# Antibody changes at an acidic site on acyl carrier protein

The site on this acyl carrier protein, from the Terrabacteria group, mixes acidic side chains with exposed hydrophobic ones. A binder must cover the nonpolar surface without stranding nearby carboxylates away from water or a polar partner. The binder examined here was an antibody Fv. Binding was never measured: all structures and outcomes came from computational prediction.

Target: MKDRILNILKSMDDSVDYVSETKLIDDKVIDSLTLTALISELESEFNIEIDMDDIVPENFNSVDAMTELVERLQDEQ

Starting design: VH: QVQLVQSGAEVKKPGSSVKVSCKASGGTFNRPALSWVRQAPGQGLEWMGGIITTVDMTNYAQKFQGRVTITADESSAYMELSSLRSEDTAVYYCATWVREPGNKRVLYWGQGTLVTVSS VL: DIQMTQSPSTLSASVGDRVTITCRASQNVFRKLAWYQQKPGKAPNLLIYKASNLATGVPSRFSGSGSGTEFTLTISSLQPDDLATYYCQQVGLIWTFGQGTKVEVK

Residues were numbered sequentially along each chain, without an antibody numbering scheme. Each mutant was built from, and compared with, the best design so far.

## Heavy-chain M57G with light-chain F30Y and L93K

When heavy-chain M57G and light-chain F30Y and L93K were introduced, the predicted complex was far weaker. Heavy-chain M57 had rested against target D31, S32 and L35, light-chain F30 against target E43, and light-chain L93 against target T36, I39, M52 and I55. The mutant could not be placed reliably. Removing the methionine side chain and putting a charge on a largely nonpolar patch were both plausible costs.

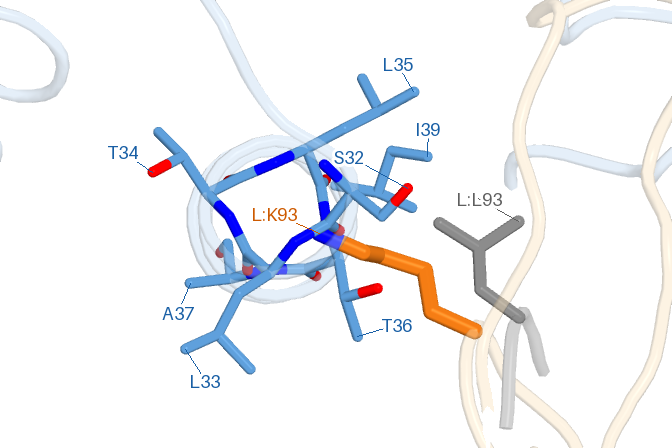
Light-chain L93K, overlaid on the earlier pose near target L35, T36 and I39, with the old side chain gray, the new one orange and target residues blue. Only one of the repeated predictions is pictured each time, with dashes for its possible hydrogen bonds; the text goes by what most predictions agree on, which may be fewer bonds.

## Heavy-chain R99T with light-chain F30L and K32L

With heavy-chain R99T and light-chain F30L and K32L, affinity was estimated to be lower than that of the starting design. In CDR-H3, threonine replaced a salt bridge to target D53 with a hydrogen bond. Light-chain L30 still met target E43, but light-chain L32 kept only the contact with target E49, losing lysine's salt bridge to target E43 and hydrogen bond to the target I50 backbone. Poorer pairing with the acids probably contributed.

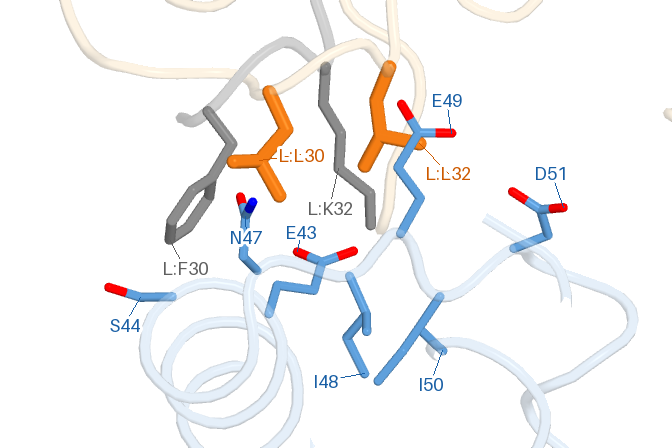
Light-chain F30L and K32L beside target E43, E49 and I50.

## Heavy-chain T54I and V55I with light-chain F30Y

In the mutant carrying heavy-chain T54I and V55I and light-chain F30Y, modelled binding was weaker than in the starting design. In CDR-H2, T54 had hydrogen-bonded to the target I55 backbone, while its neighbor V55 sat among target I25, I55, V56 and P57. Isoleucine cannot supply that side-chain hydrogen bond and is bulkier than valine, but without a dependable pose the cause remained uncertain.

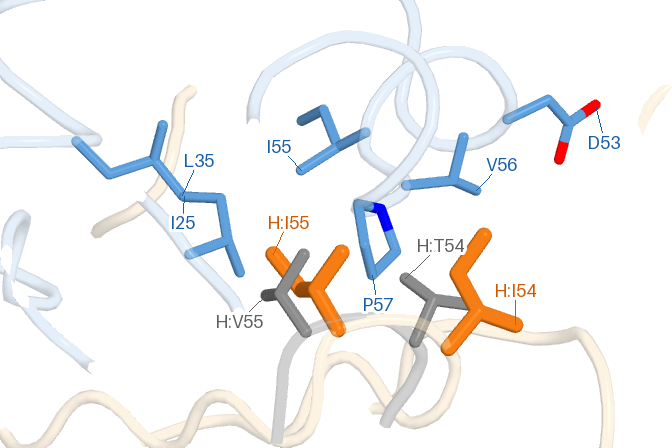
Heavy-chain T54I and V55I, overlaid on the earlier pose near target I25, I55, V56 and P57.

## Heavy-chain V55Y and M57L

For heavy-chain V55Y with M57L, the predicted result was a large loss of binding. Again, no trustworthy arrangement emerged. Tyrosine may have crowded the hydrophobic cluster around target I25 and I55, and branched leucine may have followed the surface at target S32 and L35 less well than flexible methionine.

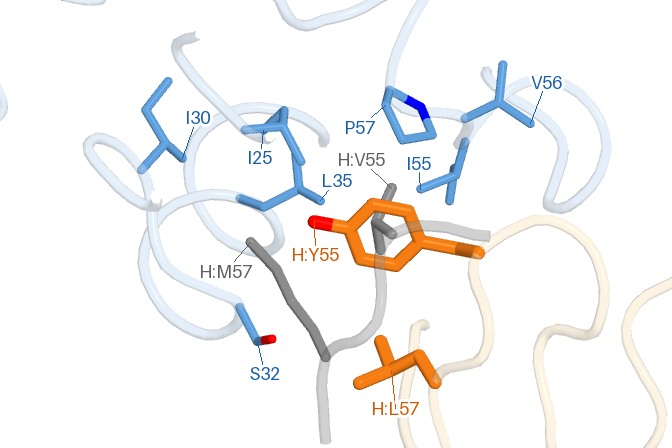
Heavy-chain V55Y and M57L near target I25, S32, L35 and I55.

## Heavy-chain I52F with light-chain K50R

When heavy-chain I52F and light-chain K50R were introduced, the computed complex was about as tight as before. Heavy-chain I52 had only grazed target I55, whereas phenylalanine lay against target M52, as did heavy-chain W97. In CDR-L2, arginine turned a marginal approach to target E49 and D51 into a salt bridge with E49. These added contacts brought no clear predicted benefit, and the starting design was retained.

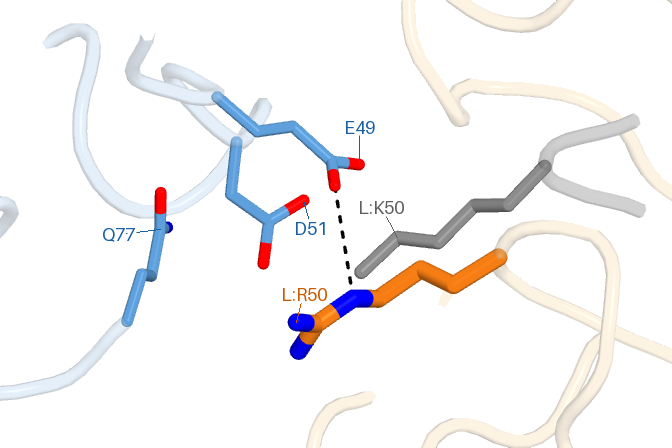
Light-chain K50R beside target E49 and D51.

## Heavy-chain R99H with light-chain L93R

With heavy-chain R99H and light-chain L93R, estimated affinity fell below that of the starting design. The mutant's position on the target was uncertain. Histidine, shorter and mostly neutral, would be unlikely to preserve the salt bridge to target D53. Arginine in CDR-L3, like lysine earlier, put a charge where leucine had covered target I39, M52 and I55.

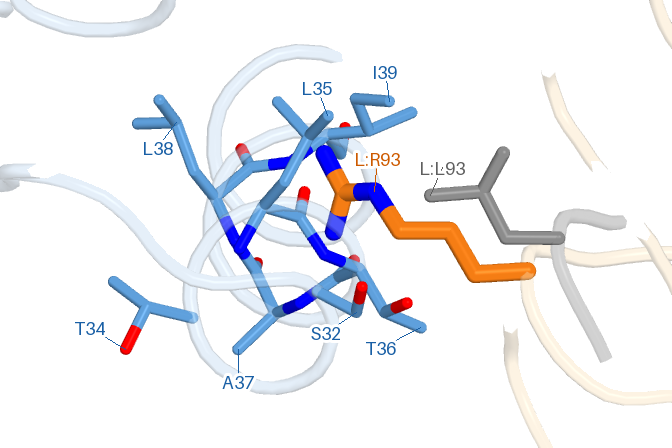
Light-chain L93R, overlaid on the earlier pose near target L35, T36 and I39.

## Heavy-chain N59D with light-chain F30G

In the mutant combining heavy-chain N59D and light-chain F30G, predicted binding was weaker than in the starting design. Heavy-chain N59 had skimmed target S32 and T36, and aspartate skimmed only T36. Glycine gave up the CDR-L1 ring's contact with target E43, and heavy-chain R99 lost its salt bridge to target D53. Reduced coverage and extra negative charge facing an acidic protein could each have mattered.

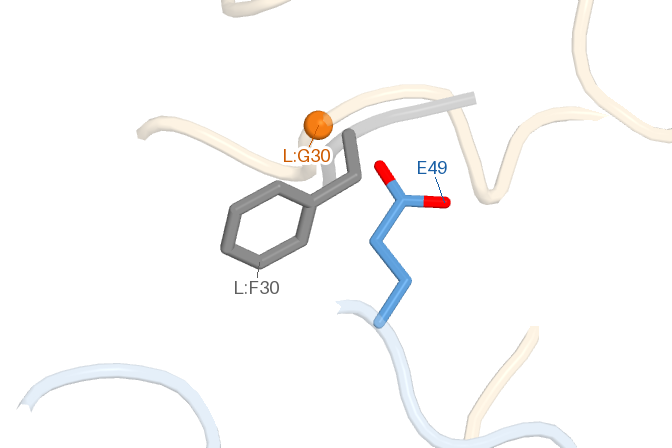
Light-chain F30G near target E49, with the old binder overlaid on the new pose.

## Heavy-chain A33M and T54R

For heavy-chain A33M with T54R, the predicted result was an improvement in binding. In CDR-H1, methionine settled against target M52, which alanine had scarcely reached. Arginine kept threonine's contact with target V56 and exchanged the backbone hydrogen bond for a salt bridge to target D53. Heavy-chain N59 also gained a hydrogen bond to target S32. Both changes appeared to suit their surroundings, one nonpolar and one acidic, and both were carried forward.

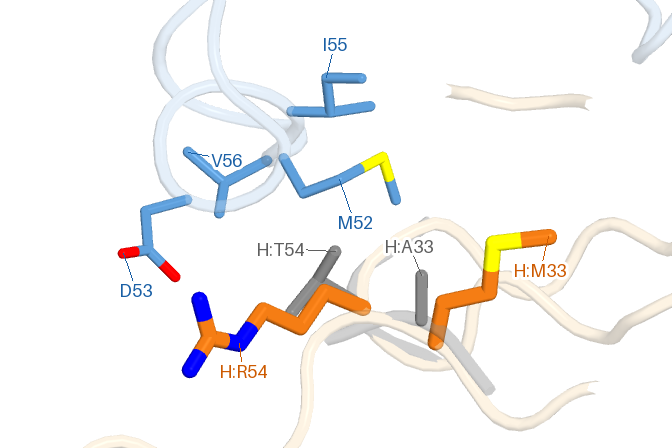
Heavy-chain A33M and T54R beside target M52, D53 and V56.

## Heavy-chain M57V with light-chain R31N and K50F

When heavy-chain M57V and light-chain R31N and K50F were introduced, the modelled complex was weaker. Heavy-chain M57 had spanned target I25, D31, S32 and L35, but valine reached only S32. Light-chain N31 lost arginine's backbone hydrogen bond with target E49, and light-chain F50 lost the salt bridge that lysine had by then formed with target D51. The bridge from heavy-chain R54 to target D53 also disappeared, so the cost may have been widely shared.

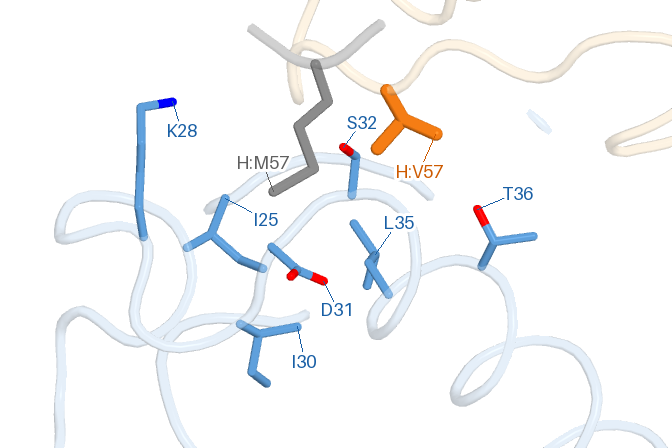
Heavy-chain M57V near target I25, D31, S32 and L35.

## Light-chain G92N and W95Q

With light-chain G92N and W95Q, affinity was estimated to be higher than that of the best design so far, and both changes were kept. Direct contacts did not explain this: light-chain position 92 went from brushing target M52 to brushing target E43, and neither residue at light-chain 95 engaged the target consistently.

Elsewhere, heavy-chain R54 switched its salt bridge from target D53 to E58 and reached target P57. Heavy-chain I52 closed against target I55, while heavy-chain M57 left target I25 and D31. The CDR-L3 changes may have acted indirectly, by adjusting how the loops sat.

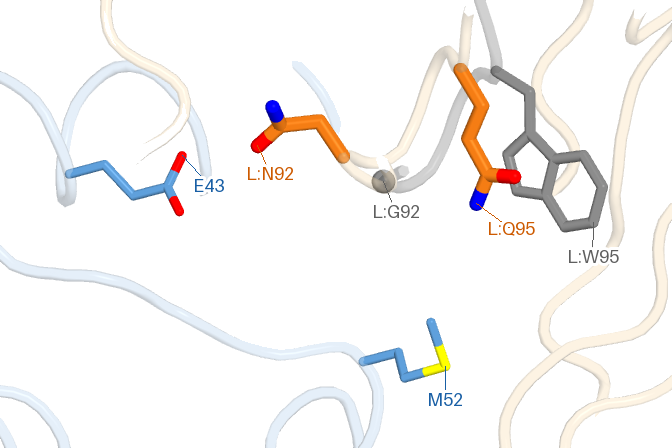
Light-chain G92N and W95Q with target E43 and M52.

## Heavy-chain L34V and L107S

In the heavy-chain L34V and L107S mutant, computed binding was weaker than in the best design so far. Neither position made lasting contact with the target, before or after. However, heavy-chain P32, W97 and R105 all lost contact with target M52, suggesting that one or both leucines supported the loops surrounding it.

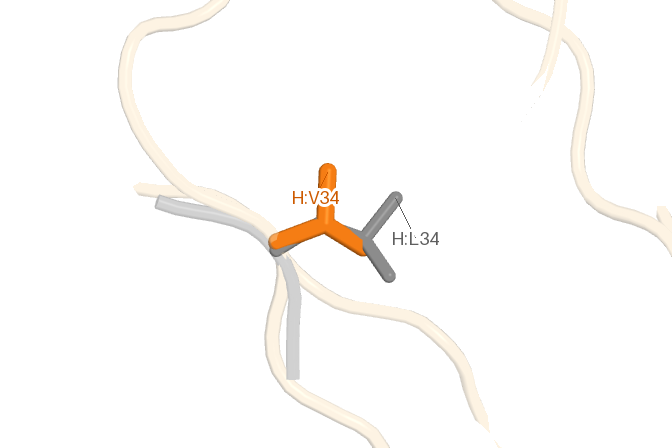
Heavy-chain L34V, with no target residue near enough to be drawn.

## Heavy-chain R54Y with light-chain L93M

For heavy-chain R54Y with light-chain L93M, the expected result was a loss of binding. Tyrosine retained contact with target V56 but gave up target P57 and the salt bridge to target E58. Methionine covered the same target residues as leucine: T36, I39 and I55. Light-chain K50 regained its bridge to target D51, while heavy-chain M57 lost target I39. Removing arginine seemed the likelier cost, although it was not tested alone.

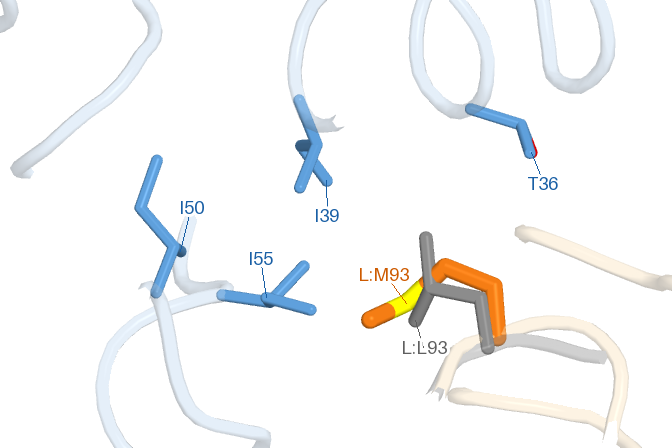
Light-chain L93M beside target T36, I39 and I55.

## Heavy-chain R105E with light-chain R31N

When heavy-chain R105E and light-chain R31N were introduced, the predicted complex was much weaker. In CDR-H3, R105 had bridged target D51 and D53 while lying against the intervening M52. Glutamate kept none of these contacts, probably because the acids repelled it. Light-chain N31 again lacked the backbone hydrogen bond with target E49. Heavy-chain W97 also lost target M52, and light-chain F30 lost target I48.

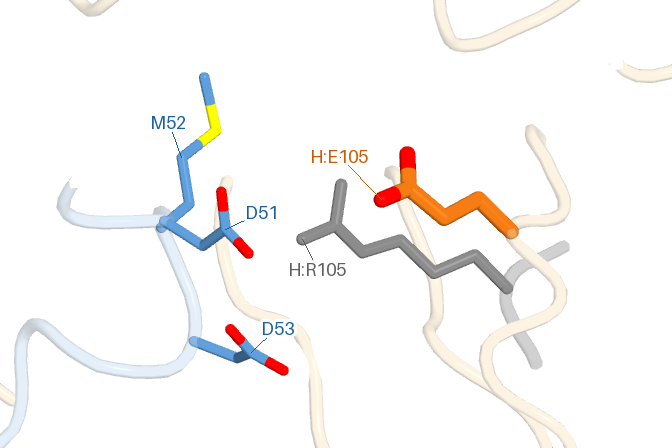
Heavy-chain R105E near target D51, M52 and D53.

## Heavy-chain M33Y, R54Y and D56G

With heavy-chain M33Y, R54Y and D56G, estimated affinity was far below that of the best design so far. Heavy-chain Y54 again lacked the salt bridge to target E58, and glycine removed the one between heavy-chain D56 and target K28. Heavy-chain Y33 still met target M52, but heavy-chain P32, W97 and R105 no longer did. The larger ring may have displaced them, compounding the lost charge pairs.

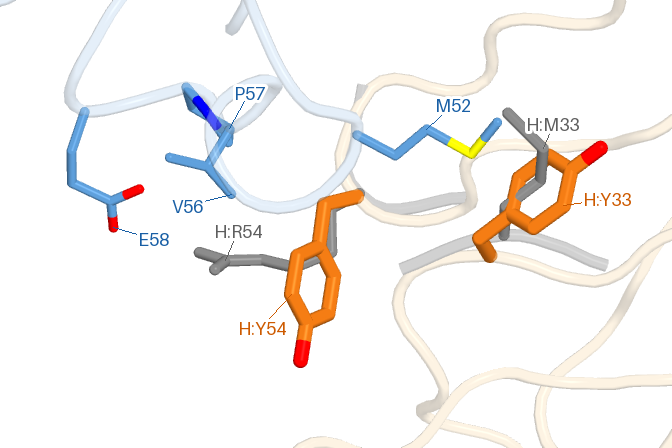
Heavy-chain R54Y and M33Y near target M52, V56, P57 and E58.

## Heavy-chain M33L and I52L

In the heavy-chain M33L and I52L mutant, modelled binding was weaker than in the best design so far. Heavy-chain L33 preserved the contact with target M52. Heavy-chain I52 had rested on target I55, whereas leucine only grazed target M52 and I55. Both changes conserved hydrophobic character, so side-chain shape was the probable difference.

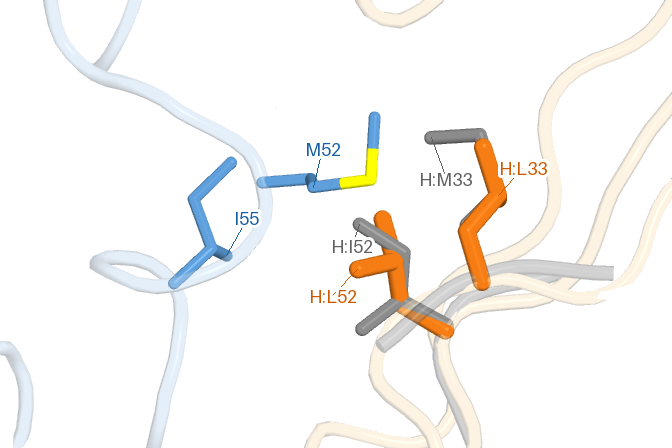
Heavy-chain I52L and M33L beside target M52 and I55.

## Heavy-chain R54S with light-chain F30V and R31D

For heavy-chain R54S with light-chain F30V and R31D, the predicted result was a loss of binding. Serine lost the bridge to target E58 and scarcely reached target V56 and P57. Light-chain F30 had covered target E43, I48 and E49, but valine merely brushed E49. Light-chain D31 replaced the backbone hydrogen bond with a negative charge close to that same glutamate. Shorter reach and repulsion probably both contributed.

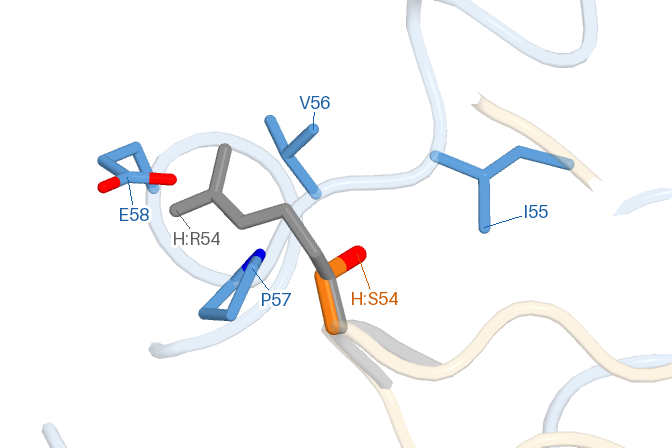
Heavy-chain R54S near target V56, P57 and E58.

## Heavy-chain R54W with light-chain L93M

When heavy-chain R54W and light-chain L93M were introduced, the computed complex was far weaker. The pose shifted, with tryptophan spreading over target I25, L35, I55, V56 and P57 and the bridge to target E58 gone. Heavy-chain V55 lost target I25 and I55, and light-chain M93 met target M52 instead of T36, I39 and I55. New salt bridges to target D51 and D54 came with a close approach between heavy-chain R99 and the like-charged target R72. Since L93M had also accompanied R54Y, the larger predicted loss pointed to tryptophan, which apparently took over its neighbor's site.

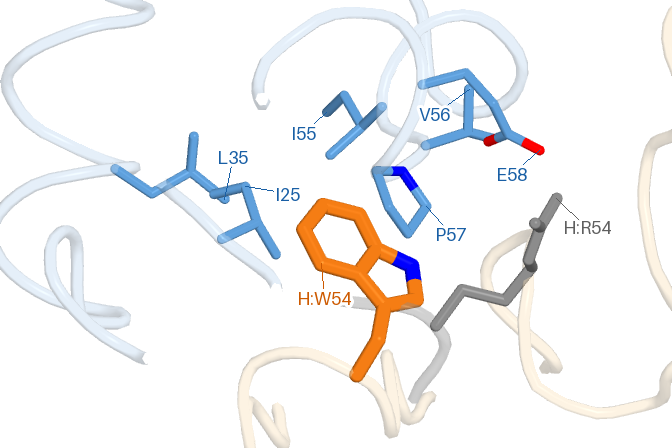
Heavy-chain R54W among target I25, L35, I55, V56, P57 and E58.

## Heavy-chain F29L with light-chain R31H and V91L

With heavy-chain F29L and light-chain R31H and V91L, affinity was estimated to be higher than that of the best design so far, and all three changes were kept. Light-chain H31 preserved the backbone hydrogen bond with target E49 and added side-chain hydrogen bonding to it. Heavy-chain position 29 stayed clear of the target, and light-chain position 91 still only skimmed target M52. Histidine offered the most visible explanation, but indirect effects of the leucines could not be excluded.

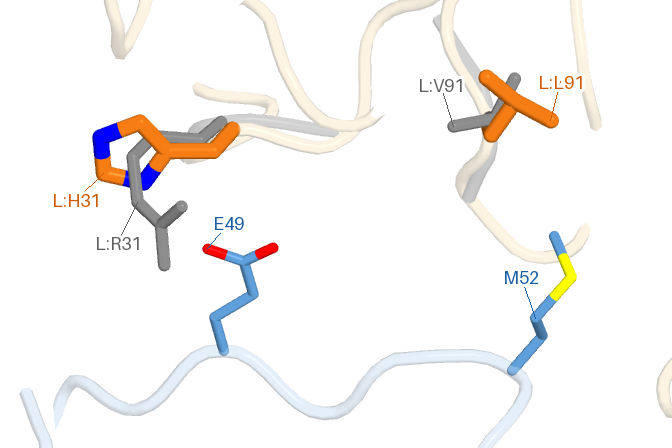
Light-chain R31H and V91L with target E49 and M52.

## The resulting design

The best design overall carried heavy-chain F29L, A33M and T54R and light-chain R31H, V91L, G92N and W95Q. Its predicted binding was far better than that of the starting design, and its interface was modelled with confidence.

Final design: VH: QVQLVQSGAEVKKPGSSVKVSCKASGGTLNRPMLSWVRQAPGQGLEWMGGIITRVDMTNYAQKFQGRVTITADESSAYMELSSLRSEDTAVYYCATWVREPGNKRVLYWGQGTLVTVSS VL: DIQMTQSPSTLSASVGDRVTITCRASQNVFHKLAWYQQKPGKAPNLLIYKASNLATGVPSRFSGSGSGTEFTLTISSLQPDDLATYYCQQLNLIQTFGQGTKVEVK

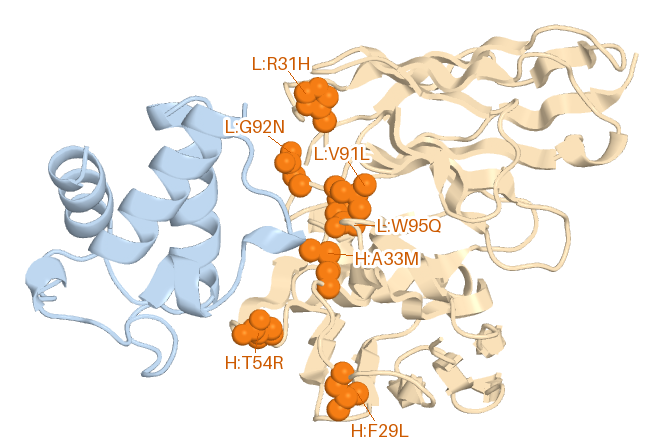
The final complex, with the target pale blue, the binder pale orange and side chains that differ from the start as orange spheres.

## What the predictions favored at this site

Because changes were always made in groups, preferences at single positions remained inferences.

On the nonpolar surface, the predictions favored well-fitted hydrophobic side chains. Heavy-chain P32, M33 and W97 surrounded target M52. Heavy-chain I52, V55 and M57 converged on target I55, with the last two also covering target L35. Light-chain L93 met target T36 and I39, and the light-chain F30 ring covered target E43, I48 and E49.

At the charged residues, they favored complementary partners: heavy-chain R54 for target E58, heavy-chain R105 for target D51 and D53, light-chain K32 for target E43, and heavy-chain D56 for target K28. Target E49 was served by hydrogen bonds from light-chain H31, and target S32 and T36 by those from heavy-chain T58 and N59.

The predictions argued against acids at heavy-chain 105 or light-chain 31, positive charge at light-chain 93, aromatic rings at heavy-chain 54 or 55, and shorter side chains at heavy-chain 57 or light-chain 30. They also favored keeping heavy-chain L34 and L107, which appeared to support the interface from behind.